# Exploring a minibinder's interface with the GTPase Era

The target is the Era-type G domain of the GTPase Era from Buchnera aphidicola subsp. Schizaphis graminum.

Target sequence: YCGYIAIVGKPNVGKSTLINEIIENEISITSKKKNTTQKNILGIKTKQLHQFIYVDTPGIYLNNEKDDSFKIIKSSILILFIVDRTVWKTDDEIVLNKIKKNKIPIICVINKIDKILDKSIILPHINFLLKKINPIEIIPISAKKRENIVLLENLIYPYLPN

Starting binder: MSLKDLLGEYLKEMIEEVGDTLVKEAKLGDDHIVLGIAKKKGDKIKFSLWIYSKKTNDLYYLAITFNKKTKEFVFDSEENEKTYKKLMN

Structure prediction before any mutation:
């Protein structure tokens, strides 16, 4: 069983940090040698009989429609839309508009919560993102501190093919 | 009223109100705020709950499923059950 999980988000939201934390925690095939022509692959995680191929989609942010990113999104079983704390900017809107309406489930990941001093502000932001993105799940995490990474994996697992 | 009782009343209200999906924020007494998402699938209602504690500045996540046939709540994982116990202490 094999499935693409597309990682989307503006630059510096912590995409690579998140993938590194997900990959290092289990029996996984981490390839520093690129699969031949696939330059977007951030990592491959194998859990029992399932493979999760995590791919970066820089072409979505850069508005490059000829990049492999839109092909990857179209082939994905799940999208992880990563946002920075309680910040929503034009670049986030651009990413959302590119992935909206392709009917692929979106999990919204609020990263860097370790940098939020007053965590009460996360709840109103969750409400905003629910309305803005209409995701199937929202989860605040800290990739750097490994907060809620296991919870994120538990949210991803049901969407993997049997 | 205990936090357990307040959360129980909140969940009861969501069970009565949910169609397909319901999002509801509420105060759980003076010290906690909950934001919950209820999704109805057949005889089951899945809850994703974010609970903020004002006293500790902690944000808790609970995933709980209600079975309408058995009228029982089940934690979706051992981690969620441990989180519940920590929250109630």

Each substitution's effect is inferred from a predicted complex, so structures and outcomes alike are computed, not measured.

## The binder's strands and the target's Lys119–Leu130 region

The starting design is the first reference, against which N57D is judged. Binder Asn57, on strand 4, hydrogen-bonds to the backbone of target Leu117 and Lys119. The variant is predicted to bind more weakly, with some doubt, and is set aside. Asp57 keeps only the bond to Lys119 and lies near target Asp118. Aspartate cannot donate a hydrogen bond as asparagine does, and the two negative charges may repel.

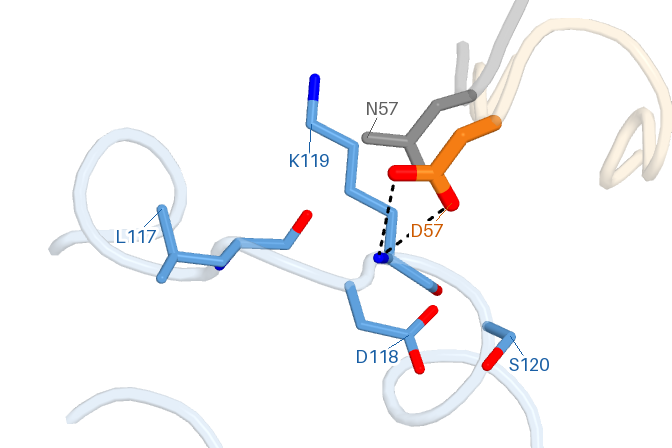
N57D beside target Leu117, Asp118 and Lys119, with the old side chain gray, the new one orange and target residues blue. Here and below, any dashes link polar atoms that lie close in one sampled model; some don't hold up in repeat predictions, and the text doesn't count them.

Y52W enlarges binder Tyr52, a strand 3 residue resting against target Lys119, Ser120 and Leu123. Predicted binding is essentially unchanged, so the reference stays. Trp52 retains Lys119 and Ser120 but loses Leu123, while gains and losses elsewhere may cancel.

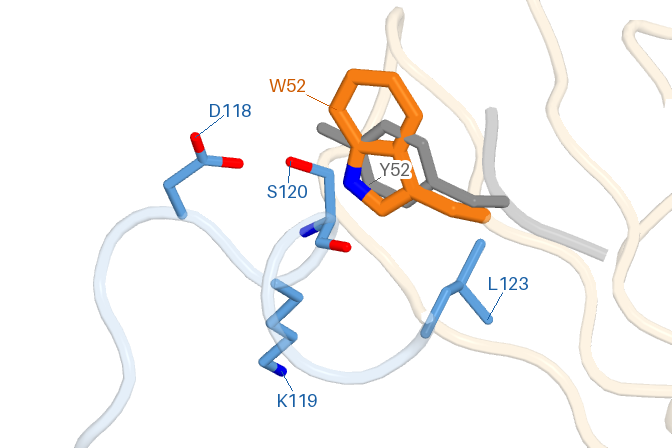
Y52W with target Lys119, Ser120 and Leu123.

On strand 2, L35V shortens binder Leu35, which sits against target Leu123, Ile126 and Asn127. This variant is predicted to bind more weakly, and leucine stays. Val35 touches the same residues, so the contacts alone do not explain the loss. The smaller side chain may fill this largely hydrophobic space less snugly.

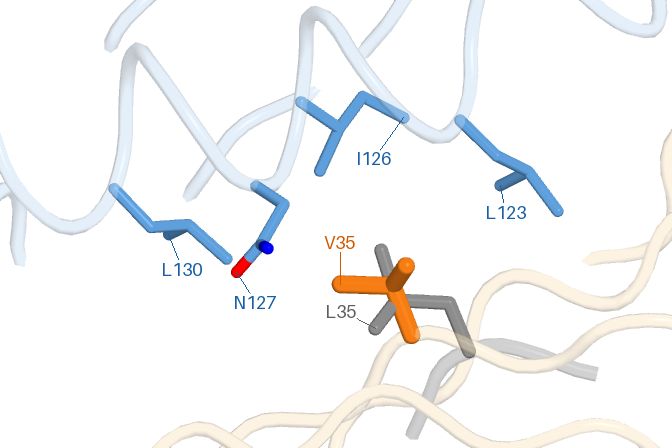
L35V with target Leu123, Ile126 and Asn127.

The next variant combines V23I, W50F and Y52W. Binder Val23, on strand 1, touches target Leu130. On strand 3, Trp50 meets target Ile126, Ile139 and Pro140, while Tyr52 meets Lys119, Ser120 and Leu123. The combination is predicted to bind more tightly and becomes the reference.

Binder Ile23 and Trp52 keep their predecessors' partners, and Phe50 trades target Ile139 for Leu123 and Ile138. Binder Tyr61 picks up Ile139. Since Y52W alone makes little difference, a smaller ring at 50 may complement a larger one at 52, although Ile23 could also contribute.

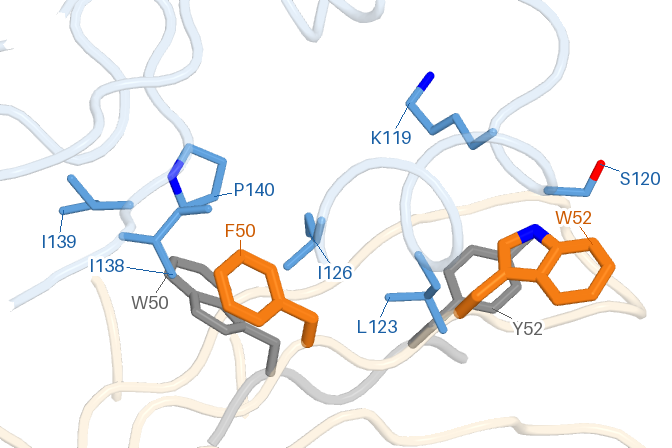
W50F and Y52W with target Lys119, Leu123, Ile126, Ile138 and Pro140.

## Around target Leu151 and Leu123

A63L extends binder Ala63, on strand 4, which only grazes target Leu151. The prediction is for similar binding, and the substitution is not kept. Leu63 reaches target Leu155, and binder Asp76 gains contacts with Leu151 and Asn154. However, binder Leu59 and Asn80 each lose a contact, possibly offsetting the added hydrophobic packing.

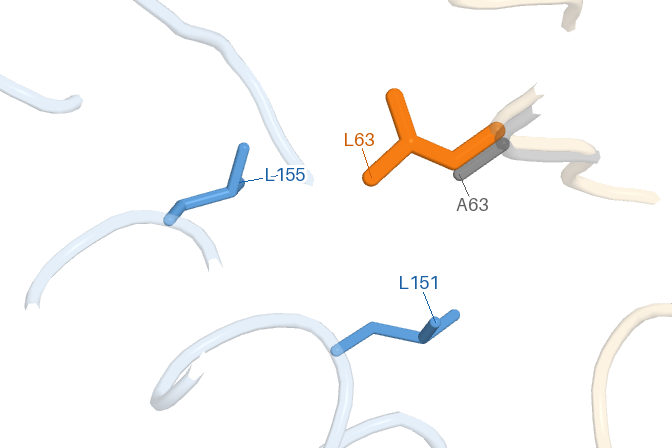
A63L with target Leu151 and Leu155.

I33N puts a polar amide in place of binder Ile33, which leans on target Leu123 from strand 2. Predicted binding holds level, leaving the reference as it is. Asn33 hardly reaches Leu123, suggesting that the isoleucine's hydrophobic contact contributes little.

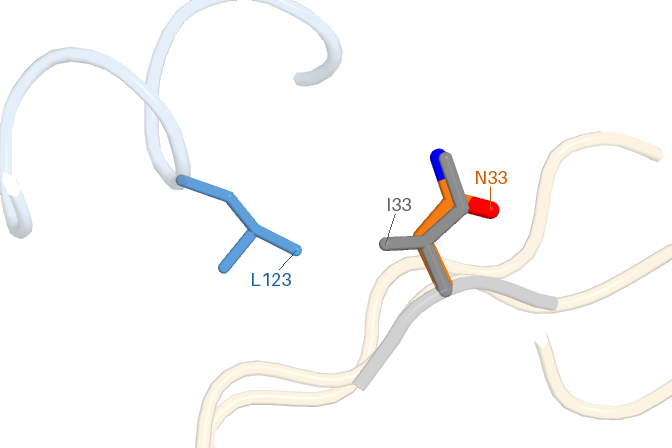
I33N with target Leu123.

W52H replaces binder Trp52, which lies across target Lys119, Ser120 and Leu123. The variant is tentatively predicted to bind more weakly, so tryptophan remains. His52 reaches the same partners, but its smaller, more polar ring probably covers them less effectively.

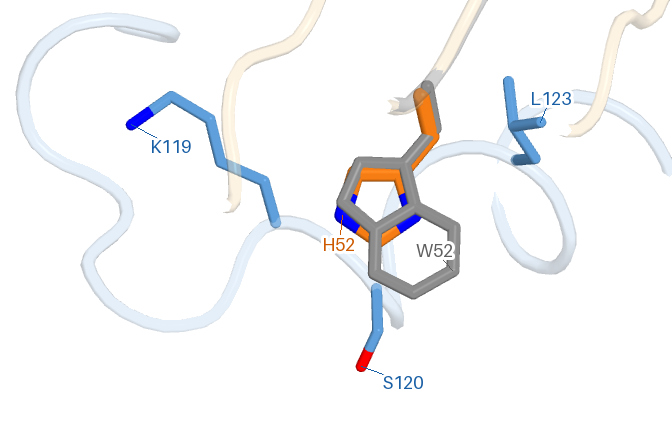
W52H with target Lys119, Ser120 and Leu123.

I33W, S77V and E79D come together. Binder Ile33 touches target Leu123, the loop residue Ser77 brushes target Leu151, and Glu79 on helix 2 hydrogen-bonds to the backbone of target Asn148. No clear change in binding is predicted, and none is carried forward. Trp33 still meets Leu123 and Val77 settles against target Leu151 and Asn154, while the shorter Asp79 loses the hydrogen bond. These effects may balance, or each may be small.

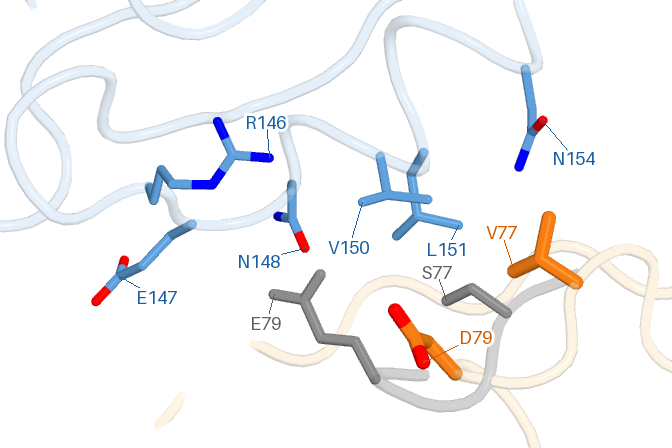
S77V and E79D with target Asn148, Val150, Leu151 and Asn154.

I33K introduces a positive charge where binder Ile33 meets target Leu123. The variant is predicted to bind more tightly and takes over as the reference. Lys33 only skims Leu123 and no new contact appears, so the contacts do not account for the gain. A flexible, charged side chain may suit a partly exposed site, though polarity alone brings no benefit with asparagine.

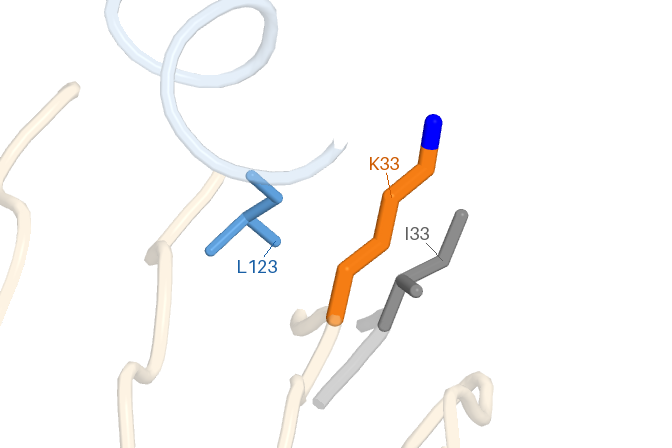
I33K with target Leu123.

## The aromatic pair and its surroundings

F50Y adds a hydroxyl to binder Phe50, which in this reference nestles against target Ile126, Ile138 and Pro140. The variant is predicted to bind about as well, and phenylalanine is retained. Tyr50 preserves the packing and hydrogen-bonds to the Ile138 backbone. Target Glu137 gains hydrogen bonds from binder Ser48 and Tyr61 but loses its salt bridge with binder Lys46. New hydrogen bonds may bring little net benefit when they replace bonds to water or other partners.

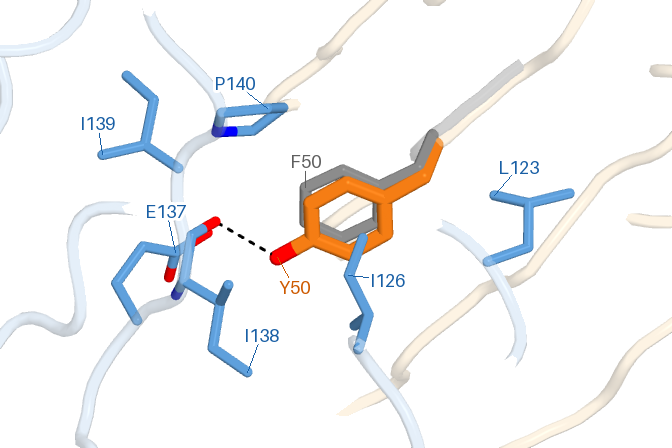
F50Y with target Ile126, Glu137, Ile138 and Pro140.

Another variant joins K33L, I37M and E79F. Binder Lys33 lightly touches target Leu123, Ile37 on strand 2 rests on target Leu130, and Glu79 now lies against target Val150 and Leu151. Weaker binding is predicted, and the reference stands. Leu33 makes only marginal contact, Met37 keeps Leu130, and Phe79 keeps only Leu151. The binder also loses its Lys46 salt bridge and some packing by Leu59 and Tyr61. Removing two charges for hydrophobic side chains seems to buy little packing, but no single substitution can be blamed.

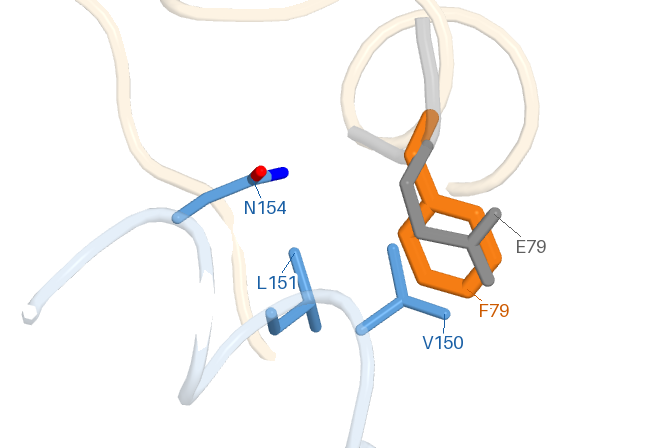
E79F with target Val150, Leu151 and Asn154.

I23V, F50W and W52Y restore three starting residues. Here binder Ile23 just reaches target Asn127 and Leu130, Phe50 meets target Ile126, Ile138 and Pro140, and Trp52 covers target Lys119 and Ser120. The variant is predicted to bind slightly more weakly and is dropped.

Trp50 adds a hydrogen bond to the Ile138 backbone, and Tyr52 reaches target Leu123. Meanwhile, binder Leu35, Lys39 and Lys46 lose their interactions with target Leu123, Ile136 and Glu137, respectively. Those losses may narrowly outweigh the gains.

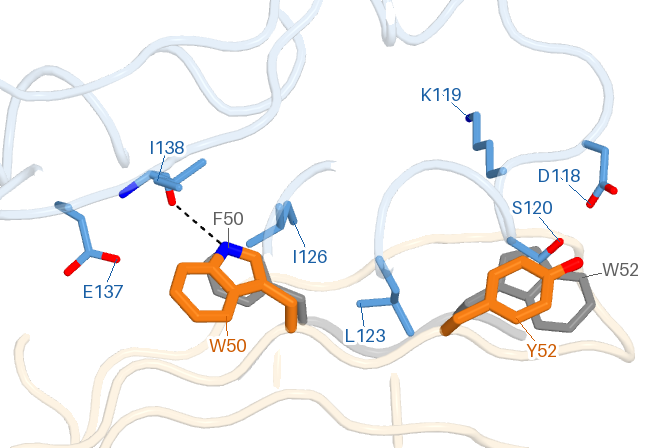
F50W and W52Y with target Lys119, Ser120, Leu123, Ile126 and Ile138.

W52Y on its own shrinks the binder ring lying over target Lys119 and Ser120. The result is predicted to bind more weakly, so Trp52 stays. Tyr52 keeps both partners and adds target Leu123, but binder Leu35 again loses Leu123, and the Lys46 salt bridge again disappears. Tyrosine and tryptophan perform alike in the starting design, so tryptophan's advantage appears to depend on the surrounding sequence, perhaps on binder Phe50.

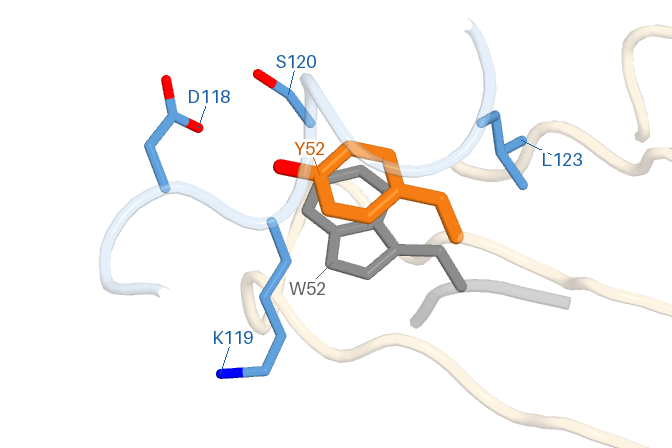
W52Y with target Lys119, Ser120 and Leu123.

## The contact with target Leu130

I37F places an aromatic ring where binder Ile37 meets target Leu130. Predicted binding scarcely moves, and the reference is unchanged. Phe37 keeps that contact and binder Lys39 gains a salt bridge to target Glu137, but binder Leu35 loses target Ile126. Extra bulk here appears to offer no net advantage.

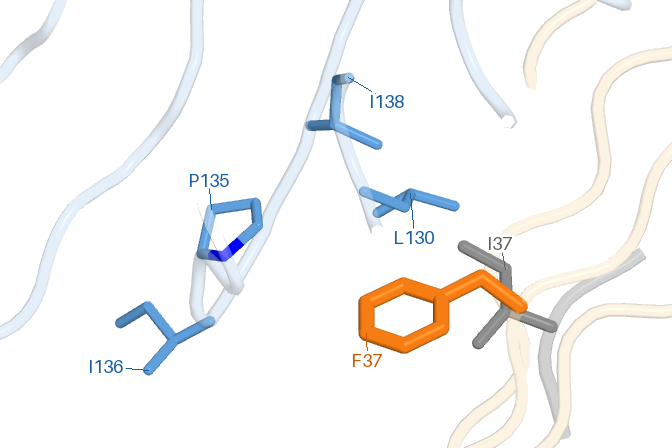
I37F with target Leu130, Pro135, Ile136 and Ile138.

I37N instead gives the same binder position a small polar side chain in place of the isoleucine against target Leu130. This variant is predicted to bind slightly more tightly and becomes the reference. Asn37 still touches Leu130 and no other contacts change, leaving the modest gain unexplained. The position apparently does not require a hydrophobic residue.

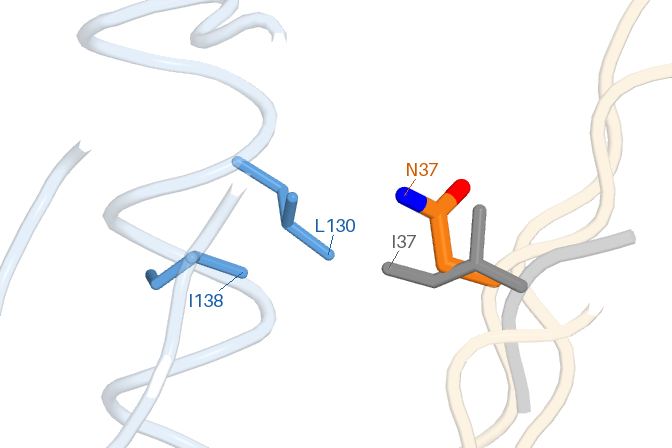
I37N with target Leu130 and Ile138.

## The interface as a whole

The best design carries V23I, I33K, I37N, W50F and Y52W. It is predicted to bind far more tightly than the starting binder, and its interface is modelled with confidence.

Final binder: MSLKDLLGEYLKEMIEEVGDTLIKEAKLGDDHKVLGNAKKKGDKIKFSLFIWSKKTNDLYYLAITFNKKTKEFVFDSEENEKTYKKLMN

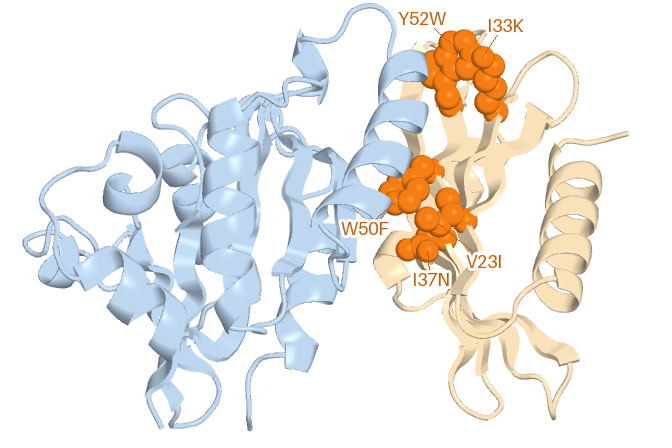
The final complex, with the target pale blue, the binder pale orange and side chains that differ from the start shown as orange spheres.

The predictions favor a binder whose strands lay hydrophobic side chains across target Leu123, Ile126, Ile138 and Pro140. Binder position 35 prefers leucine to valine, and position 50 accepts phenylalanine or tyrosine. Alongside Ile23 and Phe50, position 52 does best with tryptophan over target Lys119 and Ser120. Binder Leu59 and Tyr61 extend this packing, although neither is varied.

Around that core, the predictions favor polar binder residues: a neutral Asn57 against the target backbone, lysine at 33 and, by a small margin, asparagine at 37. In the final model, binder Lys39, Lys46 and Ser77 add polar links to target Ile136, Glu137 and Asn154, respectively.

The changes to avoid are shrinking binder Leu35 or Trp52 in this setting, probably placing a negative charge near target Asp118, and combining K33L, I37M and E79F. Added hydrophobic bulk at binder positions 37 and 63 brings no predicted gain, so a new contact is best judged together with those that shift around it.